# Tuning an antibody Fv against an Rv3235 family protein

The target was an Rv3235 family protein from Leucobacter, possibly a single domain of it.

Target sequence: MVNASRKLQGATENPPVPSLTHASMSKEGAHTAQQESQQTPSTLTIRTLALNAVEAVHGIRPLEQLSRYVTGEVFERLLLQRSLRRDRKAVYRDERRIVPLPGRIVSSMPHPGKIHAAVVMHTGERSFAVVLRLEKIESRWRATELAIL

Starting Fv: VH: DVQLQESGPSLVKPSQTLSLTCSVTGDSITDDFWSWIRKFPGNRLEYMGYVYSDGSTYYNPSLKSRISITRDTSKNQYYLDLNSVTTEDTATYYCANRMGYYWGQGTLVTVSA VL: DIVLTQSPATLSVTPGNSVSLSCRASQSVLVLLHWYQQKSHESPRLLIKFADELVSGIPSRFSGSGSGTDFTLSINSVETEDFGMYFCQQLYGKPPTFGGGTKLEIK

Folding the sequences together gives this model.
């Protein structure tokens, strides 16, 4: 969901907010879903994960929705970042709300089974990057590193 | 509607291994942190450990090499093994997710000769 | 381990009155603190997450406040169903320790 009161900055498109859940399955869909879990995640999937992590840190999305897509270490870092942000907000009485919008993604596969990605995020007042490393762990691609810069 | 149910023996002899099963319905154990927590007589709660979505585990150092938490994703179950028990391990044992939204009913395990 | 000290140990209250329960941490846990209720013969029930976020389905007479080391659970106009044990839990450090509990009982 984009903030309609904001002028679209440099882009006329917003990607749909895709679900992190698998699509519904038929017999052929089950084969496709298993094949997708064995293949590299799409740029849309990576952008969605980056967006969802930012949303979780800002309290917009429950953090537990990310447990399928991140390692325990990344989950703990996001939880800490969320808490630091909440603590800072209480101390400084910062009541600003953000509506993060994902922008461009740059990704590469430096080794088989490893993906490095950077996703630009926009919050109306500023832009920042989400940097991710993804690996396949227990039959799922998971962020093993995720930094909100 | 996620539900957790503990099962296992209610009586264990000293020096034996306490083994419990948590059966989970309504959610996949590959999607969260799944914990064991115990409550001693006198209302003291102790966090024992977890297994996480990626199969990694955490164990409370107070339990060190005595504890093992494993899972069977095909059965949607996870397990507690606590070795070399003593009467001080008598407690009500709960399975729960880490955030605390879902708890089992709890099972009392008495360690007695 | 991070020690959580709850006070008072027992709180006697007439239904309709308001109460506050204290949880103090031995070091800062930011806002990574949960509050649970446990009635006799029941499992713990999460009331407040992250210091002040009311869990869906929990009555609005419950509220939480605090950050760092000093946390409060407030019950506005206690009802008879509210009697039981209350525990705080921190999720900042490992192990994620619990407080010793406050027993809320009828006066």
């Amino acid at each position: 969901m984009v903030n309609a009161s904001r002028k679209l900055q440099g882009a006329t498109e917003n990607p749909p907010v895709p679900s992190l859940t698998h699509a519904s399955m038929s017999k052929e869909g089950a084969h496709t879903a298993q094949q997708e879990s064995q293949q590299t995640p799409s740029t849309l999937t990576i952008r969605t994960l980056a967006l969802n992590a930012v949303e979780a840190v800002h309290g917009i999305r429950p953090l537990e929705q990310l447990s399928r897509y991140v390692t325990g270490e990344v989950f703990e870092r996001l939880l800490l970042q969320r808490s630091l942000r909440r603590d800072r907000k209480a101390v400084y009485r910062d009541e600003r709300r953000i509506v993060p919008l994902p922008g461009r993604i740059v990704s590469s596969m430096p080794h088989p089974g490893k993906i490095h990605a950077a996703v630009v995020m926009h919050t109306g007042e500023r832009s920042f990057a989400v940097v991710l490393r993804l690996e396949k762990i227990e039959s799922r691609w998971r962020a093993t590193e995720l930094a909100i810069l | 509607d996620v539900q957790l149910q503990e099962s296992g023996p209610s009586l264990v002899k000293p020096s034996q291994t306490l083994s419990l099963t948590c059966s989970v319905t309504g959610d996949s154990i590959t999607d969260d942190f799944w914990s064991w927590i115990r409550k001693f007589p006198g209302n003291r709660l102790e966090y024992m450990g977890y297994v996480y979505s990626d199969g990694s585990t955490y164990y409370n150092p107070s339990l060190k090499s005595r504890i093992s938490i494993t899972r069977d994703t095909s059965k949607n179950q996870y397990y507690l093994d606590l070795n070399s028990v003593t009467t001080e391990d008598t407690a009500t044992y709960y399975c729960a997710n880490r955030m605390g939204y879902y708890w089992g009913q709890g099972t009392l395990v008495t360690v007695s000769a | 381990d991070i020690v959580l000290t709850q006070s008072p140990a027992t709180l006697s209250v007439t239904p309709g009155n308001s109460v506050s329960l204290s949880c103090r941490a031995s070091q800062s846990v930011l806002v990574l603190l949960h509050w649970y209720q446990q009635k006799s013969h029941e499992s713990p029930r999460l009331l407040i997450k992250f210091a002040d976020e009311l869990v869906s389905g929990i009555p609005s007479r419950f509220s939480g406040s605090g950050s760092g080391t000093d946390f409060t659970l407030s019950i506005n106009s206690v009802e008879t169903e509210d009697f039981g044990m209350y525990f705080c839990q921190q999720l900042y450090g490992k192990p994620p320790t619990f407080g010793g509990g406050t027993k809320l009982e009828i006066k």

The site was a mostly helical stretch from E64 to D87, together with neighboring strand and loop residues between I137 and R142. Numbering is sequential along each chain. Binder residues carry VH or VL, and unprefixed residues are the target's.

None of these antibodies was made or assayed, so all structures and binding effects are predictions. Each candidate was built on, and compared with, the incumbent, the best design so far.

## 1. VL V31G

VL V31G, in CDR-L1, was expected to enhance affinity and became the incumbent. The valine had rested against S83 and R86, whereas glycine made no lasting contact. The pose shifted, and VL E53 stopped packing against R86. Lost contacts don't explain a gain, though removing bulk may have let the loop settle better.

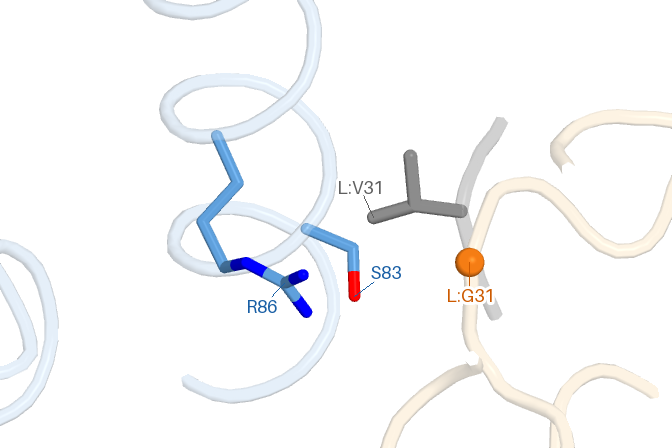
VL V31G beside S83 and R86, with the old side chain gray, the new one orange and target residues blue. Throughout, dashed lines are the polar contacts of just the one model drawn; a bond that most other predictions lack is treated as absent in the text.

## 2. VH D54E

Predicted affinity was far lower with VH D54E. The CDR-H2 aspartate had lain against R142, and the variant had no reliable pose. Glutamate keeps the charge and adds only a methylene, so the contacts offered no clear explanation.

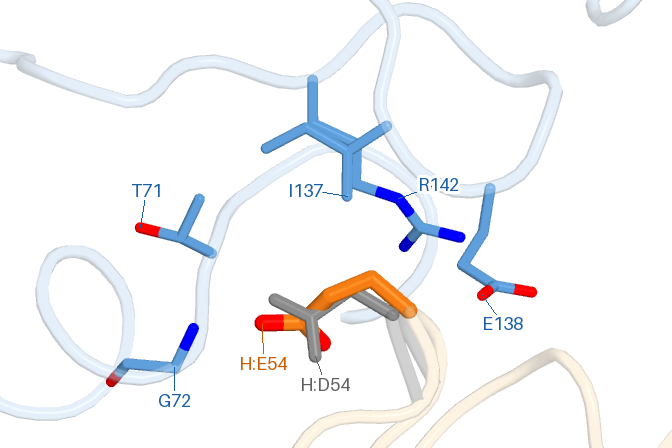
VH D54E overlaid on the earlier pose, near T71, G72, I137 and R142.

## 3. VH D31N, VH Y101L, VL L30I

The calculation disfavored VH D31N with VH Y101L and VL L30I. In a shifted pose, the CDR-H1 asparagine hydrogen-bonded to R68 but gave up the aspartate's salt bridges to R68 and R140. Leucine in CDR-H3 lost the tyrosine's hydrogen bond and packing with E64, while the isoleucine still covered S83 and L84. Either polar loss could have mattered.

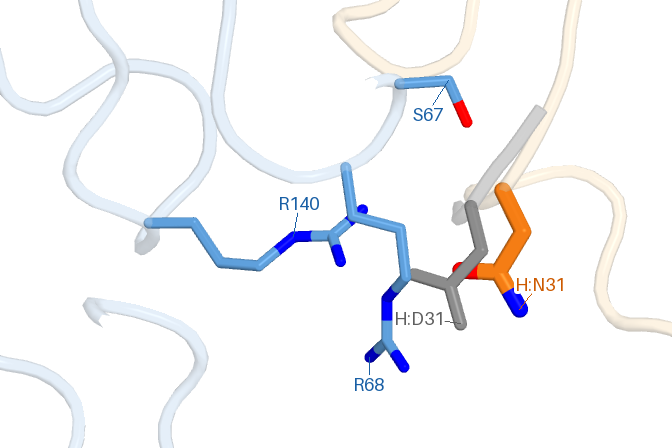
VH D31N with S67, R68 and R140.

## 4. VH F33P, VH R98S, VL D52R

Together, VH F33P, VH R98S and VL D52R were expected to reduce affinity sharply, and no dependable pose emerged. They removed aromatic packing on G72 and F75 and the salt bridges to E76 and R86, respectively. An arginine facing R86 might also have been repelled, but no single cause was isolated.

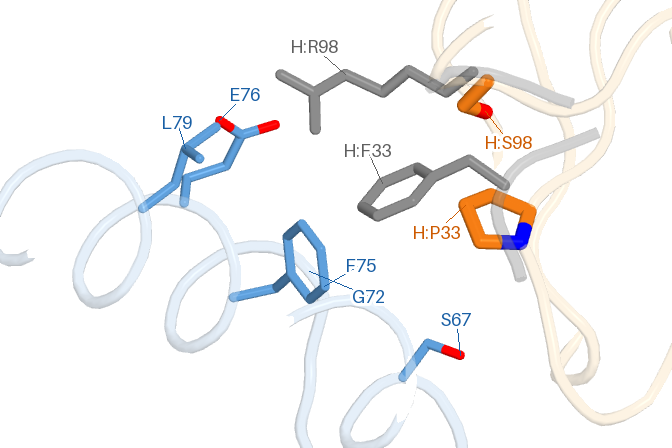
VH F33P and VH R98S superimposed on the earlier pose, near G72, F75 and E76.

## 5. VH D31P, VH F33P, VH S53A

VH D31P, VH F33P and VH S53A gave a much lower predicted affinity. The prolines lost the salt bridges to R68 and R140 and the packing on F75. Alanine lacked the hydroxyl of a serine that had hydrogen-bonded to R142 and the S67 backbone. As the pose moved, VH T30 also let go of R140, and new packing of VH I29 on R68 apparently compensated little.

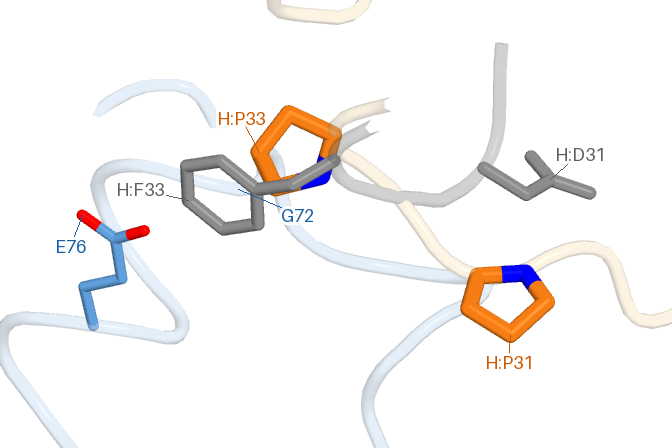
VH D31P and VH F33P near G72 and E76, with the old binder overlaid on the new pose.

## 6. VH Y52N, VL L30R, VL F50Y

The combination of VH Y52N, VL L30R and VL F50Y was strongly disfavored by the calculation, leaving the pose uncertain. VH Y52 had lain across S67, T71 and G72 and hydrogen-bonded to the S67 and V70 backbone, a reach asparagine probably couldn't match. The VL substitutions added charge where leucine had met L84, and a hydroxyl to the ring that had covered L79 and R82.

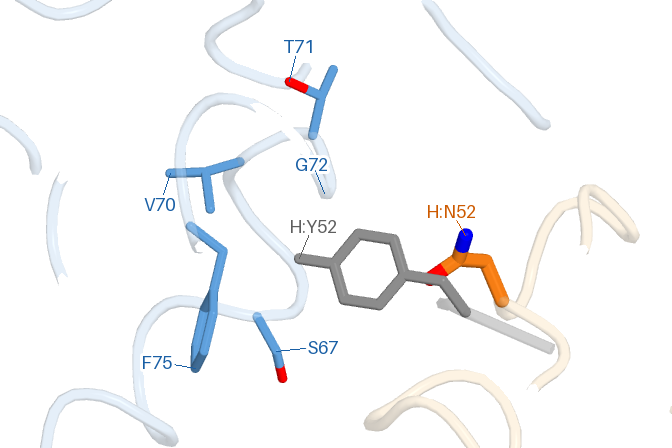
VH Y52N placed on the earlier pose, near S67, V70, T71 and G72.

## 7. VH D31L

On its own, VH D31L was expected to reduce affinity greatly, and no trustworthy pose was found. Leucine resembles aspartate in shape but offers neither charge nor side-chain hydrogen bonds. This suggested that R68 and R140 needed a polar partner here.

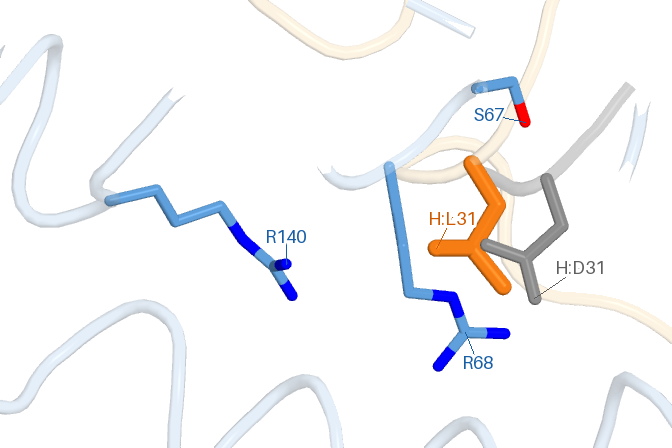
VH D31L with S67, R68 and R140.

## 8. VH D31Q, VH R98D, VH Y101R

With VH D31Q, VH R98D and VH Y101R, predicted affinity was lower. Glutamine kept only the packing on R68. The new aspartate forfeited the E76 salt bridge and sat near the like-charged E64, which the new arginine failed to engage. The shifted pose brought VH Y50 and VL K94 to E76 but broke the hydrogen bonds from VH T30 to R140.

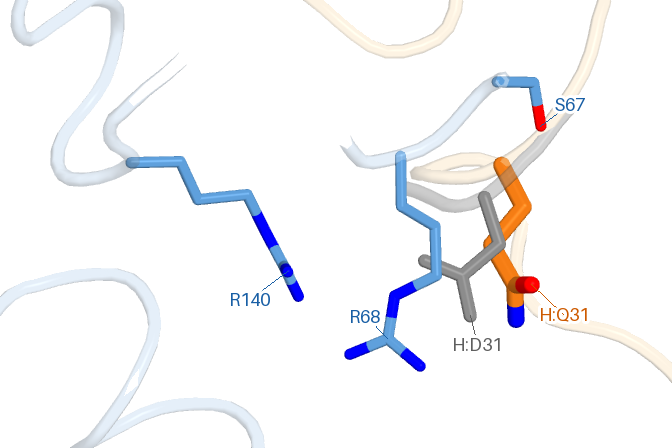
VH D31Q with S67, R68 and R140.

## 9. VH Y52S, VH S53A, VH Y101I

The calculation heavily disfavored VH Y52S, VH S53A and VH Y101I. Each removed a hydrogen-bonding side chain, and the replacements only grazed the target. CDR-H2 lost its bonds to S67, V70 and R142, and CDR-H3 its bond to E64. The pose moved and VH T30 released R140, suggesting that these polar contacts supported one another.

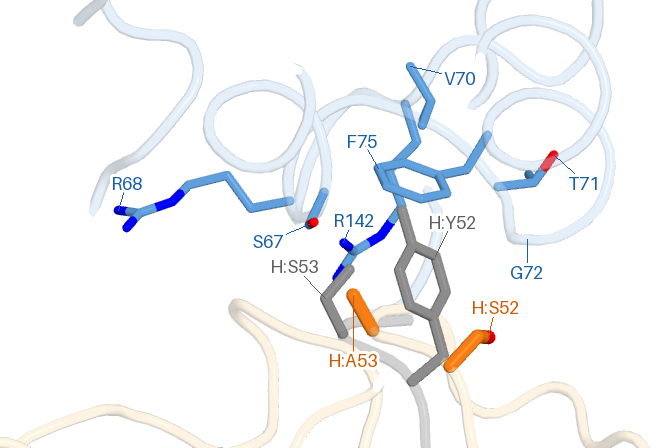
VH Y52S and VH S53A near S67, V70, G72 and R142.

## 10. VH T30I, VH D31F, VL D52S

Predicted affinity fell steeply for VH T30I, VH D31F and VL D52S. The hydrophobic CDR-H1 residues packed against R140, and the phenylalanine against R68 too, but the hydrogen bonds and salt bridges there vanished. Serine reduced the R86 salt bridge to a hydrogen bond. In the altered pose VL K49 reached E64, while CDR-H2 loosened from S67. Packing seemed a poor replacement for the polar CDR-H1 contacts.

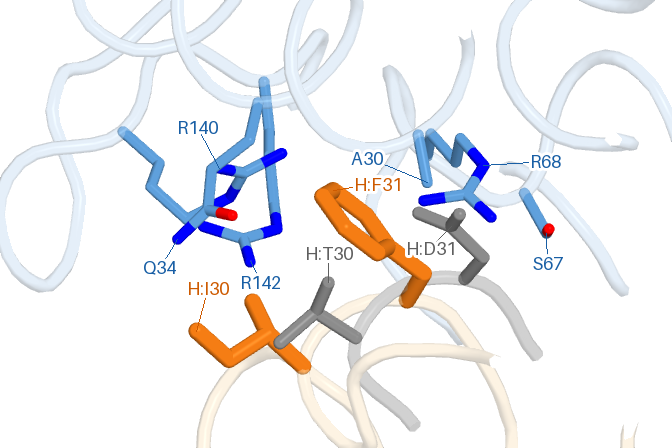
VH T30I and VH D31F near S67, R68 and R140.

## 11. VL F50P

VL F50P was expected to reduce affinity. The CDR-L2 phenylalanine had covered L79 and R82, with its backbone hydrogen-bonded to R86; proline merely brushed R82. The pose shifted, taking VL L30 off S83, although VL K94 gained a salt bridge to E76. Both the missing ring and proline's backbone restriction may have contributed.

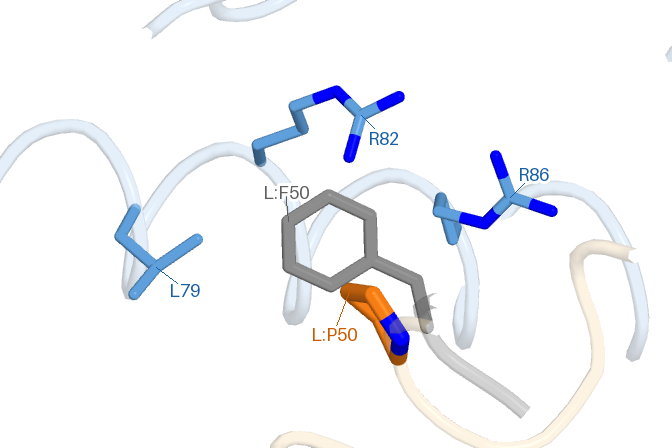
VL F50P with L79, R82 and R86.

## 12. VH Y50H, VH D54E, VL P96M

VH Y50H, VH D54E and VL P96M were favored by the calculation, and all were carried forward. Glutamate kept the R142 contact, added packing on T71 and I137, and hydrogen-bonded to the G72 backbone. VH Y52 switched from S67 to E76, and VH F33 picked up S67. The histidine hardly reached E76, and the CDR-L3 methionine made no steady contact. Since VH D54E alone had fared very poorly, its fit here presumably depended on one or both companions.

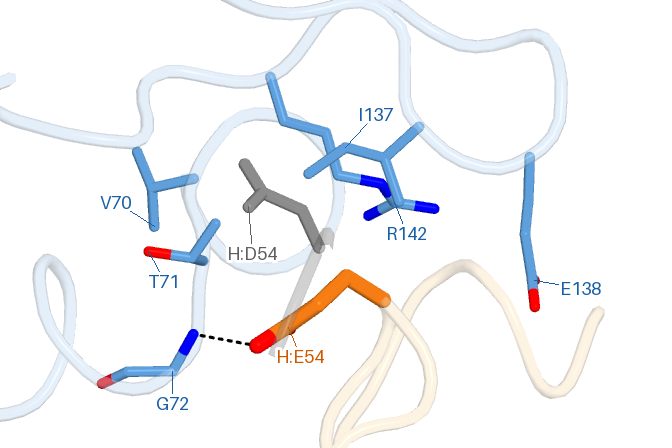
VH D54E with T71, G72, I137 and R142.

## 13. VH D31N, VH Y58R, VL D52L

Predicted affinity was higher with VH D31N, VH Y58R and VL D52L, making this the incumbent. Asparagine stayed against R68 and replaced the R140 salt bridge with a hydrogen bond. Leucine traded the R86 salt bridge for packing, plausible given arginine's long aliphatic stem. Neither residue at VH 58 made steady contact. The contacts didn't reveal the source of the gain, but both aspartate charges were dispensable in this setting.

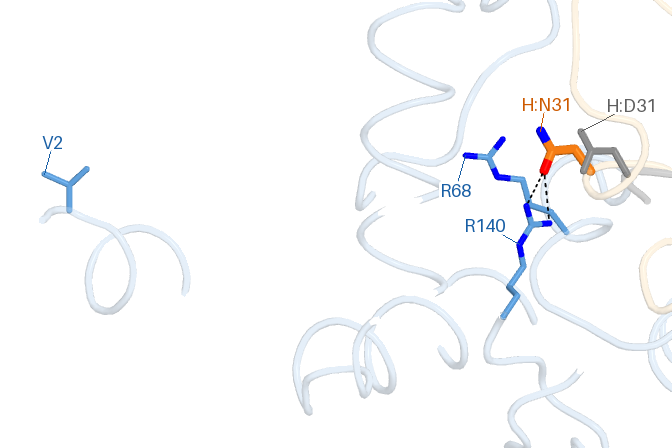
VH D31N with R68 and R140.

## 14. VH Y101L, VL L30F, VL E53K

The set VH Y101L, VL L30F and VL E53K was disfavored by the calculation. Leucine again lost E64, and lysine abandoned the salt bridges to R82 and R86, as might be expected of a cation facing arginines. In the shifted pose, phenylalanine covered L80 and L84 instead of S83 and L84. The polar losses were the likelier cause.

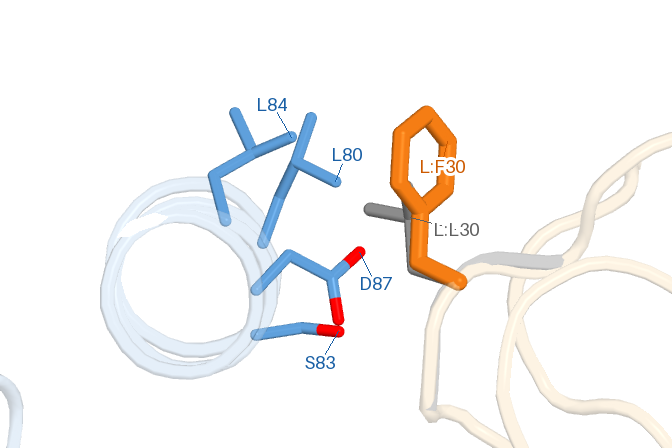
VL L30F near L80, S83 and L84, with the old binder superimposed on the new pose.

## 15. VL L32Y, VL K49T, VL F50L

VL L32Y, VL K49T and VL F50L were expected to reduce affinity substantially. Tyrosine added packing on L80 and hydrogen bonds to the L79 and L80 backbone, but VL Y92 lost its own L80 contact. Threonine dropped the framework salt bridge to E64, while leucine preserved the phenylalanine's L79 and R86 contacts. Crowding near L80 or the missing salt bridge may have outweighed the additions.

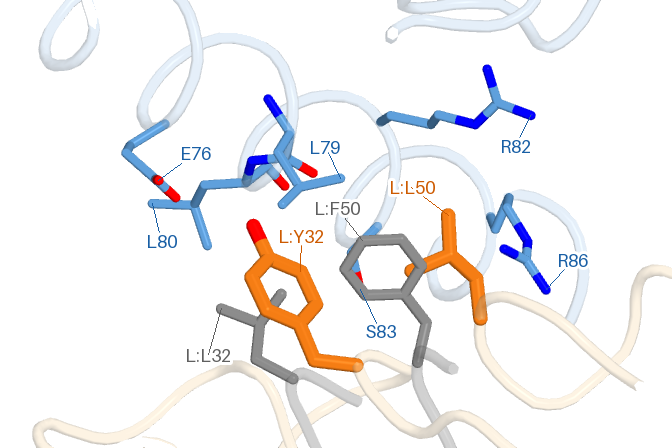
VL L32Y and VL F50L near L79, L80, S83 and R86.

## 16. VL L32I, VL L52T, VL E53Q

For VL L32I, VL L52T and VL E53Q, predicted affinity was lower. Isoleucine still packed on L79 and S83, and threonine hydrogen-bonded to R86 where leucine had packed. Neutral glutamine scarcely touched R82 and R86, and VL S67 lost its hydrogen bond to D87. The missing salt bridges were a plausible cause, though not an isolated one.

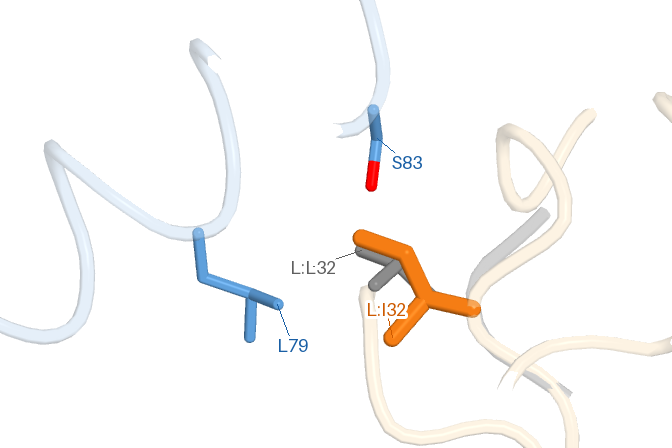
VL L32I beside L79 and S83, with the old binder overlaid on the new pose.

## The final design and the target's preferences

Candidate 13 was the best overall, with a confidently modelled interface and a far higher predicted affinity than the start. It carried VH D31N, Y50H, D54E and Y58R, plus VL V31G, D52L and P96M.

Final Fv: VH: DVQLQESGPSLVKPSQTLSLTCSVTGDSITNDFWSWIRKFPGNRLEYMGHVYSEGSTRYNPSLKSRISITRDTSKNQYYLDLNSVTTEDTATYYCANRMGYYWGQGTLVTVSA VL: DIVLTQSPATLSVTPGNSVSLSCRASQSVLGLLHWYQQKSHESPRLLIKFALELVSGIPSRFSGSGSGTDFTLSINSVETEDFGMYFCQQLYGKPMTFGGGTKLEIK

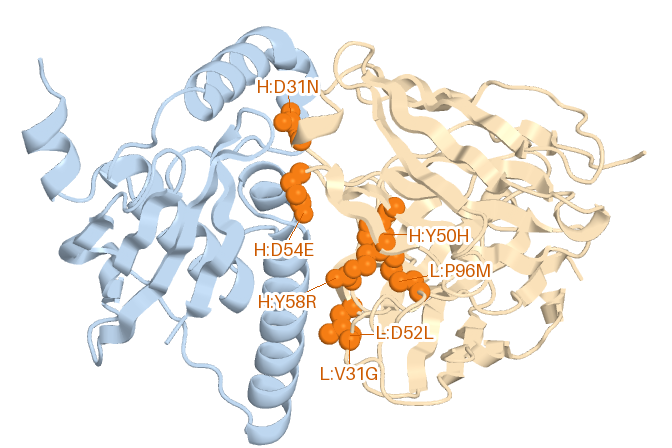
The final complex, with the target pale blue, the binder pale orange and side chains that differ from the start as orange spheres.

Around R68, R140 and R142, the predictions favored compact hydrogen-bonding side chains: VH T30, asparagine or aspartate at VH 31, and VH S53. They favored keeping aromatics at VH F33 against F75 and VH Y52 against G72 and E76. Glutamate at VH 54 suited the surface by T71 only with its accompanying substitutions.

Along L79, L80, S83 and L84, the preferred designs kept hydrophobic VL L30, L32, F50 and Y92, with glycine at VL 31. They also paired VL E53 with R82 and R86, VH R98 with E76, and VH Y101 and VL K49 with E64. R86 accepted leucine at VL 52 while VL E53 remained.

The calculations argued against hydrophobic residues at VH 31, prolines at contacting loop positions, charge reversals at salt bridges, and removing the tyrosines at VH 52 and VH 101. Most of these preferences came from combined substitutions, so they are less certain position by position.